Scientist: The target is the protein with UniProt accession F1RD40, possibly just one domain of it, and the binder is a nanobody.

Target sequence: FNISVQSGYEAISQELCVVTCLKDLTSVVDIKTSSRPAMIGSLTDGSTETFWESGDEDKNKTKSITISCVKGINASYVSVHVDNSRDIGNKVTSMIFLCGKAVEDLCRIKQIDLDSRHMGWVTSELPGGDHHVIKIELKGPENTLRVRQVKVLGWKEGESIKIAGQISASVAQQKNCEA

Starting nanobody: QVQLQESGGGLVQPGSSLRLSCAASGFTFQDFSMHWVRQAPGKGPEWVSSIAASGGETNYATSVKGRFSISRDNPSKTLYLQMNSLRPEDSAVYYCAAERHWGESLYPSEYDYRGQGTQVTVSS

The predicted pose of the binder on its target:
Amino acid sequence: FNISVQSGYEAISQELCVVTCLKDLTSVVDIKTSSRPAMIGSLTDGSTETFWESGDEDKNKTKSITISCVKGINASYVSVHVDNSRDIGNKVTSMIFLCGKAVEDLCRIKQIDLDSRHMGWVTSELPGGDHHVIKIELKGPENTLRVRQVKVLGWKEGESIKIAGQISASVAQQKNCEA
Amino acid sequence: QVQLQESGGGLVQPGSSLRLSCAASGFTFQDFSMHWVRQAPGKGPEWVSSIAASGGETNYATSVKGRFSISRDNPSKTLYLQMNSLRPEDSAVYYCAAERHWGESLYPSEYDYRGQGTQVTVSS
């Protein structure tokens, strides 16, 4: 899992001070796209050589990836991999991250603007609290876009931490809320 | 400072051709989709044509399809509109406009940048 070099190092470095229970939850969340749902597998296959490309369903409309978590799944970070140096006609130059309890109840978290030659992961920290839906709106100067991977990092309620020995998920959750 | 400068308008007879140019400066031209919009007196703005930042996709309003051709030259930061078989109803002020994100604007007034316009008058 490769978050942007600076973001990845900062997240991992903070782990040295606090035992973290963050796991790759990508396989246990539901992912939908605004177009070409048959290509969703390219977002989660672990390869940056495959891609989801937006299609006719969302031409001249907002392109998006929507992630839904069942109760007990708590997403802390979402990361999106794009490669504007290869995807010249399908560039993503801005991402808007939203979250909330349902698709009709989303709040904007942040907007990240990307260089037109950006290659790599773009990561957003998600606010704490009871959110079940994450939406990533994708923008660029082309009418079709490409995304090559999506990752979700977080924790499951009631699950033990396995990295630093056995401590309860409630203890880890308590530490995260106080940090 | 962002500038879009249209040129090439004029008074012509029906059936004639004109080529409009739009010179861009003050922004990274190759990272923006570009558009032509026209506005006749007493009417709202009308979208005419669009071209993706790479030049790989073009779109046209039904009223001009087959007669107008949009193009861009990213090295020279210039947008073009070739207008053939001009009709009296094509008379308008023509504006070039830039949009950072394709399809974000529903109306021409929402584009990120717009020029001052060039007058095209088609009359016998």

Where does the nanobody sit?

Colleague: On a patch of loops and strands centred on target residues K139 to N143. Binder CDR2 and CDR3 both meet that stretch, while CDR1 reaches target S116. Numbering is sequential along each chain, without an antibody scheme. All structures and outcomes here are computed rather than measured, so experiments could show something different.

Scientist: What do the binder substitutions S33Y, R100T and G103T do together?

Colleague: The mutant underperforms in silico against the parent, meaning the best design so far. Binder S33 and R100 only graze target P141, and G103 has no steady contact, yet the mutant cannot be placed reliably. Those sparse contacts don't explain the loss.

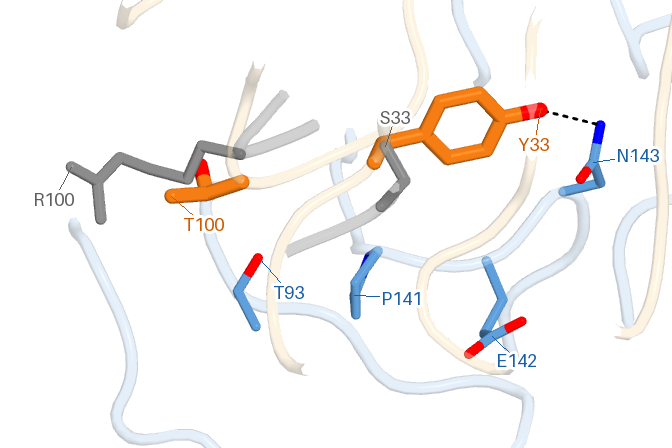
S33Y and R100T, with old side chains gray, new ones orange, and target T93 and P141 to N143 blue. In every panel, a dashed line is a polar contact in that particular model; the text counts only contacts that most of the models share.

Scientist: And S33T, R100N and H101W?

Colleague: Predicted affinity decreases. In the parent, H101 of CDR3 rests against target S94, K139 and G140, whereas the mutant has no dependable pose. Tryptophan may fit that surface poorly, but either accompanying substitution could be responsible.

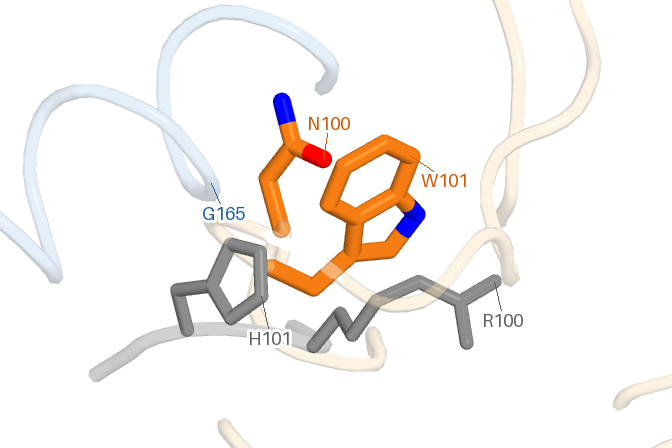
H101W and R100N near target G165, with the old binder laid onto the new pose.

Scientist: What about Q30D, S33A and A52S?

Colleague: This mutant is predicted to bind slightly more tightly and becomes the parent. In CDR2, S52 keeps alanine's packing against target E142 and adds a hydrogen bond, as a hydroxyl beside a carboxylate can. Binder position 30 still has no steady contact, and 33 still grazes target P141. The new bond is a plausible cause, though it isn't isolated.

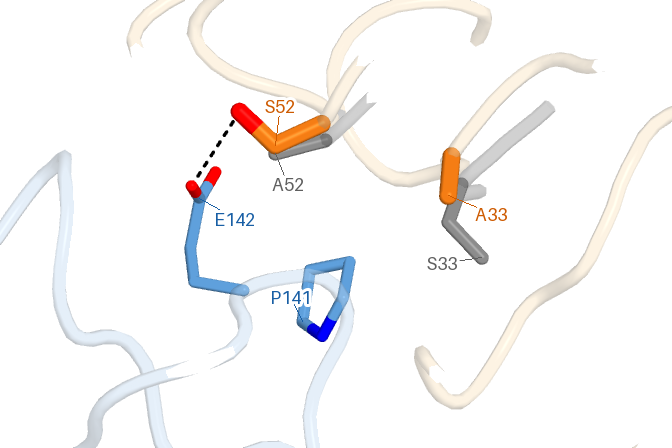
A52S and S33A beside target P141 and E142.

Scientist: How does A53K fare on its own?

Colleague: It is expected to reduce affinity greatly. Binder A53 lies against target P141, and their backbones share a hydrogen bond. With lysine, no convincing arrangement emerges, suggesting that a long, charged side chain cannot fit where the chains approach so closely.

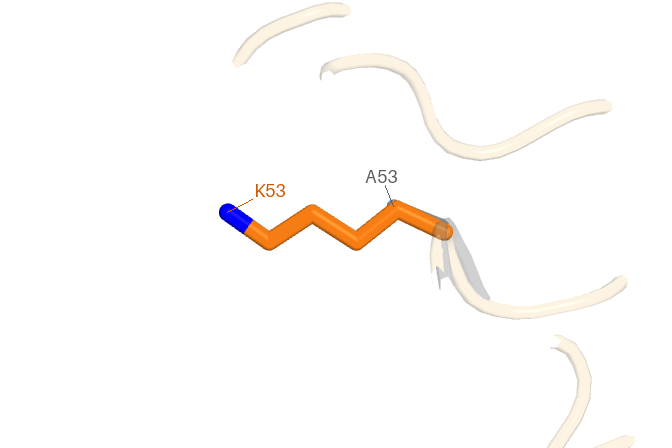
A53K, with the old binder superimposed on the new pose.

Scientist: Suppose we combine D30Q, A33S and S54A.

Colleague: Predicted affinity falls sharply, and the binding pose becomes uncertain. Binder S54 hydrogen-bonds to target E142, and alanine lacks its hydroxyl. The other substitutions merely restore starting residues, so I suspect position 54, without being able to separate their effects.

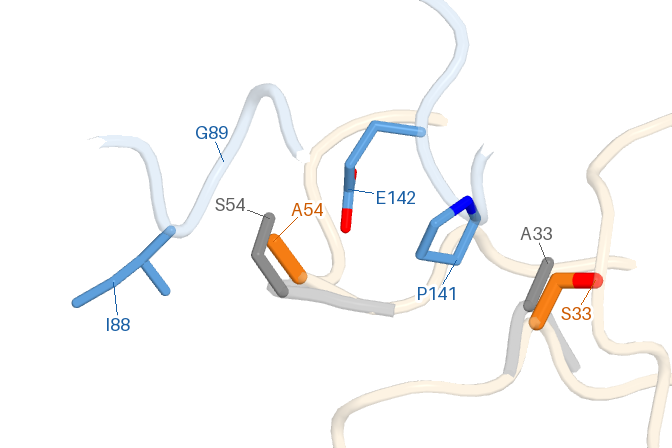
S54A and A33S with target I88, G89, P141 and E142.

Scientist: And D30Q and A33S with D31S?

Colleague: That mutant is predicted to bind far more weakly and has no reliable placement. The parent's D31, in CDR1, forms a salt bridge with target K91 and a hydrogen bond with S116. Serine cannot supply the negative charge, which may matter, although the two reversions could contribute.

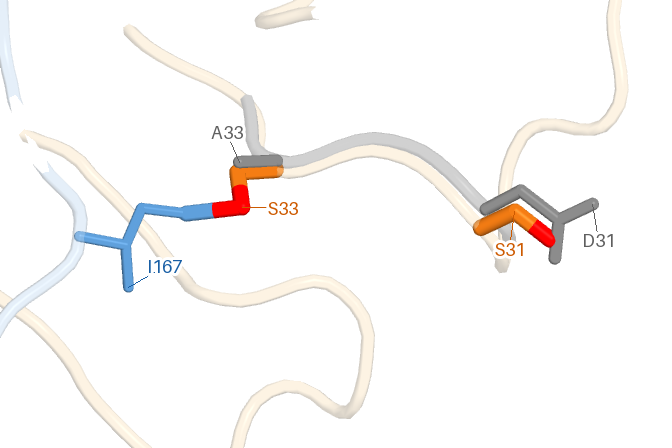
D31S and A33S near target I167, with the old binder overlaid on the new pose.

Scientist: What happens with A53N?

Colleague: It underperforms badly in silico. Alanine's close fit against target P141 gives way to an uncertain pose. Asparagine is neutral and shorter than lysine, so even modest polar bulk seems unwelcome here.

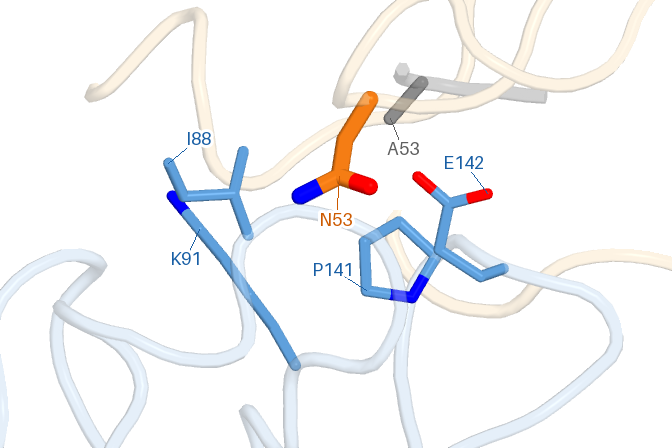
A53N with target I88, K91, P141 and E142.

Scientist: What if F32V accompanies A53N?

Colleague: Predicted affinity again drops far below the parent's. Binder F32 only brushes target P141, and shrinking it to valine doesn't recover a trustworthy pose. A53N alone already causes a large predicted loss, so this says little about valine.

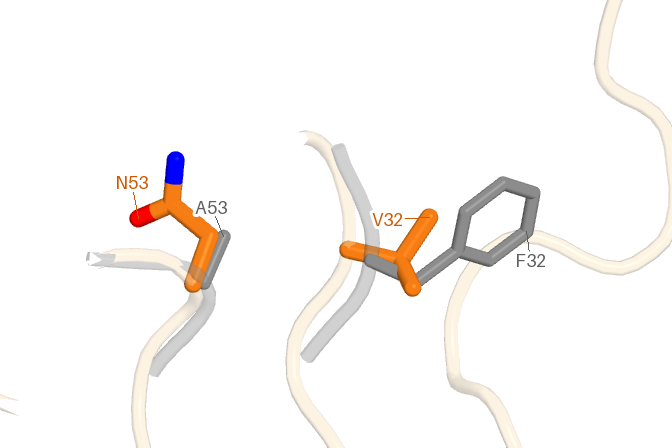
A53N and F32V, with the old binder laid onto the new pose.

Scientist: How about A53G with H101Y?

Colleague: The pair is expected to enhance affinity greatly, and both substitutions enter the parent. Binder G53 gives up packing against target P141 but keeps their backbone bond and adds a backbone hydrogen bond to E142. Binder Y101 covers target S94 as well as K139 and G140, which histidine touches in the outgoing parent. Binder D31 loses its bond to target S116. Glycine may let the loop settle closer while the larger ring covers more surface, but neither can take sole credit.

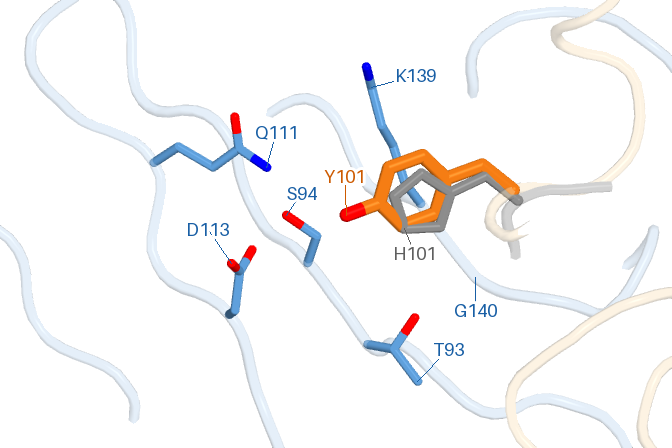
H101Y among target S94, Q111, D113, K139 and G140.

Scientist: What do E57S and E104Q do?

Colleague: The mutant is predicted to bind more weakly. Two salt bridges disappear, from binder E57 to target K59 and from binder E104 to target K139. The serine only skims target N143, to which E57 hydrogen-bonds, and the glutamine finds no steady partner. Binder Y101 gains a hydrogen bond to target Q111, while binder G53 and W102 lose theirs to target E142 and N60, respectively. Removing acids beside lysines is a likely cost.

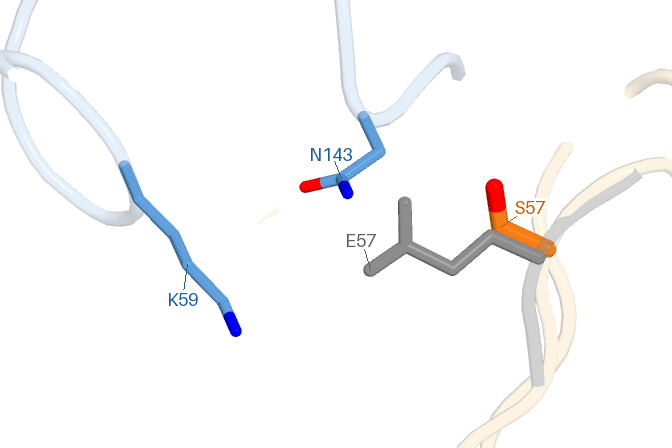
E57S beside target K59 and N143.

Scientist: And F32W with E104N?

Colleague: It underperforms in silico. Binder W32, like phenylalanine, hardly meets target P141. Binder N104 hydrogen-bonds to target K139, replacing both packing and a salt bridge. Hydrogen bonds appear elsewhere, to target S116, N60 and D113, while binder G53 loses its bond to target E142. A neutral amide may be a poor replacement for the charge.

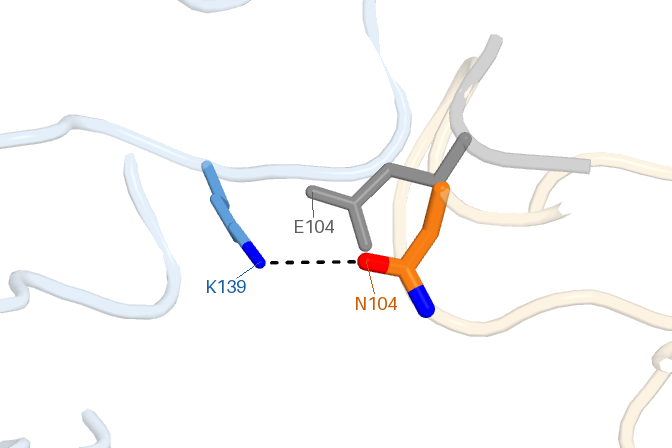
E104N beside target K139.

Scientist: What about S54N and Y101H?

Colleague: Predicted affinity decreases steeply. Binder N54 lies against target G89 and E142 and keeps the backbone bond to E142, but serine's other hydrogen bond there is gone. Binder S52 and G53 also lose their bonds to that glutamate, and H101 lacks tyrosine's contact with target G140. Both the disturbed network and the smaller ring could contribute.

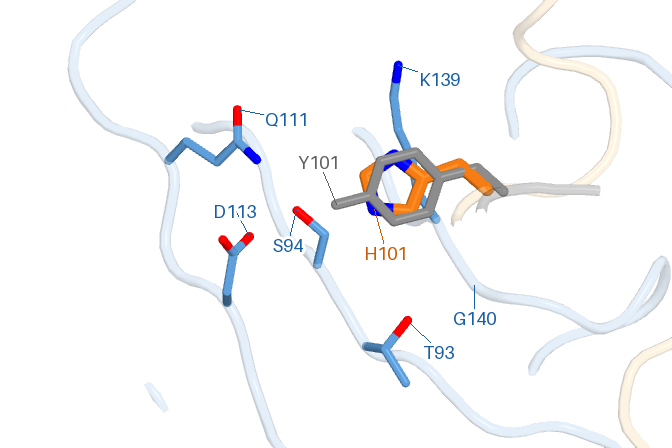
Y101H among target S94, Q111, D113, K139 and G140.

Scientist: How do W102N and E104M compare with the parent?

Colleague: They are expected to reduce affinity severely, and no pose is credible. In the parent, W102 spreads over target P141, E142 and N143, hydrogen-bonds to N60 and N143, and pairs backbones with G140. Asparagine cannot match that broad surface, and methionine cannot form a salt bridge with target K139. Either loss might undermine CDR3's hold.

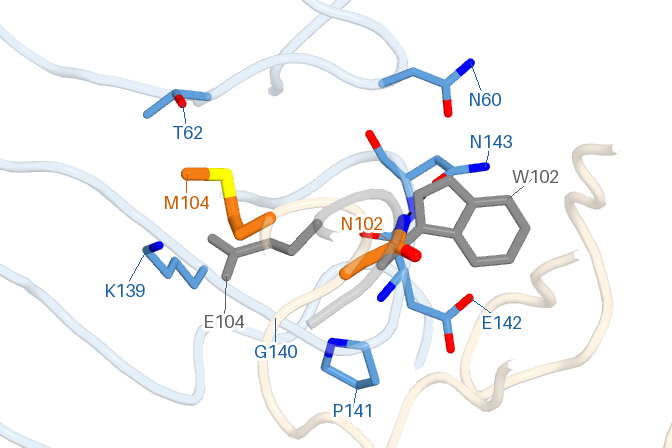
W102N and E104M with target N60 and K139 to N143.

Scientist: And E57Y with E104D?

Colleague: This mutant outperforms in silico and becomes the parent. Binder Y57 lies against target N143, giving up glutamate's hydrogen bond there and its salt bridge with K59. Binder D104 retains both packing and the salt bridge with target K139. The gain comes despite lost hydrogen bonds from binder G53 to target E142 and binder W102 to target N143. Charge therefore seems more valuable at 104 than at 57, though neither substitution is isolated.

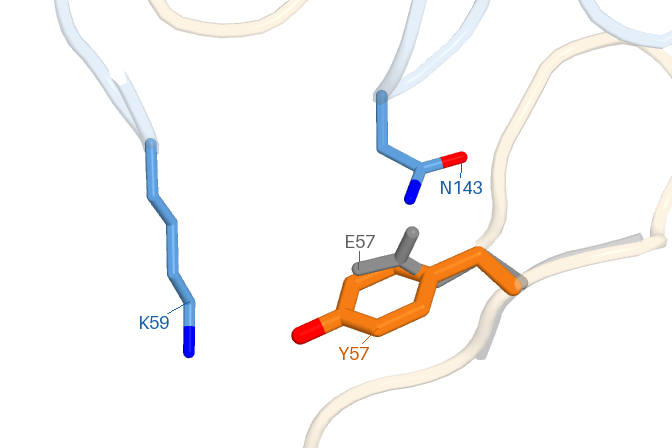
E57Y beside target K59 and N143.

Scientist: What do A33F and S54M give?

Colleague: Much weaker predicted binding, so the parent stays. Binder F33 now presses against target E142 and N143, and M54 against target I88 and E142, but serine's hydroxyl bond is lost. Despite some other new contacts, binder D30, Y101 and W102 lose their contacts with target K91, G140 and E142, respectively. The added hydrophobic bulk may displace better interactions.

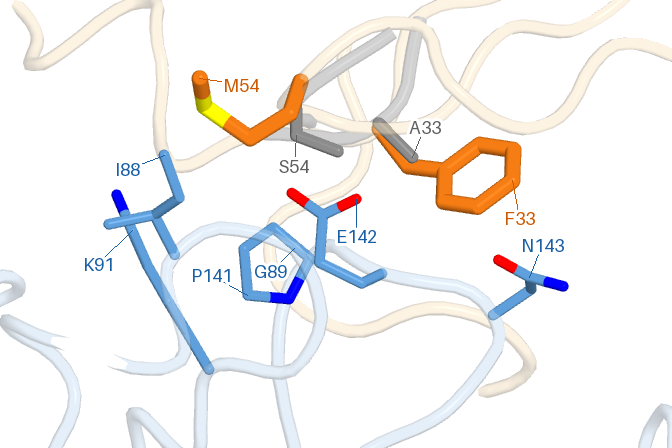
S54M and A33F with target I88, K91, E142 and N143.

Scientist: Which design ranks highest overall?

Colleague: The one carrying Q30D, S33A, A52S, A53G, E57Y, H101Y and E104D. It is predicted to bind far more tightly than the start, with moderate confidence in its modelled interface.

Final nanobody: QVQLQESGGGLVQPGSSLRLSCAASGFTFDDFAMHWVRQAPGKGPEWVSSISGSGGYTNYATSVKGRFSISRDNPSKTLYLQMNSLRPEDSAVYYCAAERYWGDSLYPSEYDYRGQGTQVTVSS

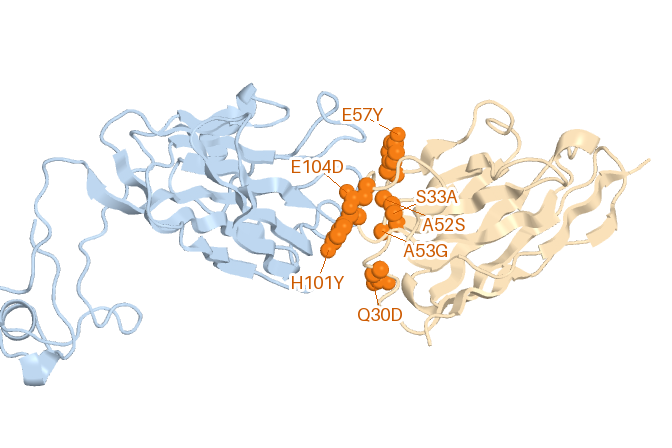
The final complex, with the target pale blue, the binder pale orange and side chains that differ from the start as orange spheres.

Scientist: So what does this target want from a binder?

Colleague: The predictions favor a close fit around target K139 to N143. In CDR2, that means small residues: serines at 52 and 54 to hydrogen-bond with target E142, and glycine at 53 against the backbone of target P141. Aromatic side chains supply the packing, with binder Y101 over target S94, K139 and G140, binder W102 over target E142 and N143, and binder Y57 against target N143. Acids at binder 31 and 104 pair with target K91 and K139.

The clearest thing to avoid is a larger polar side chain at binder 53. More tentatively, since the evidence comes from combined substitutions, the predictions disfavor bulk at 33, losing the hydroxyl at 54, shrinking W102, and neutralizing 31 or 104.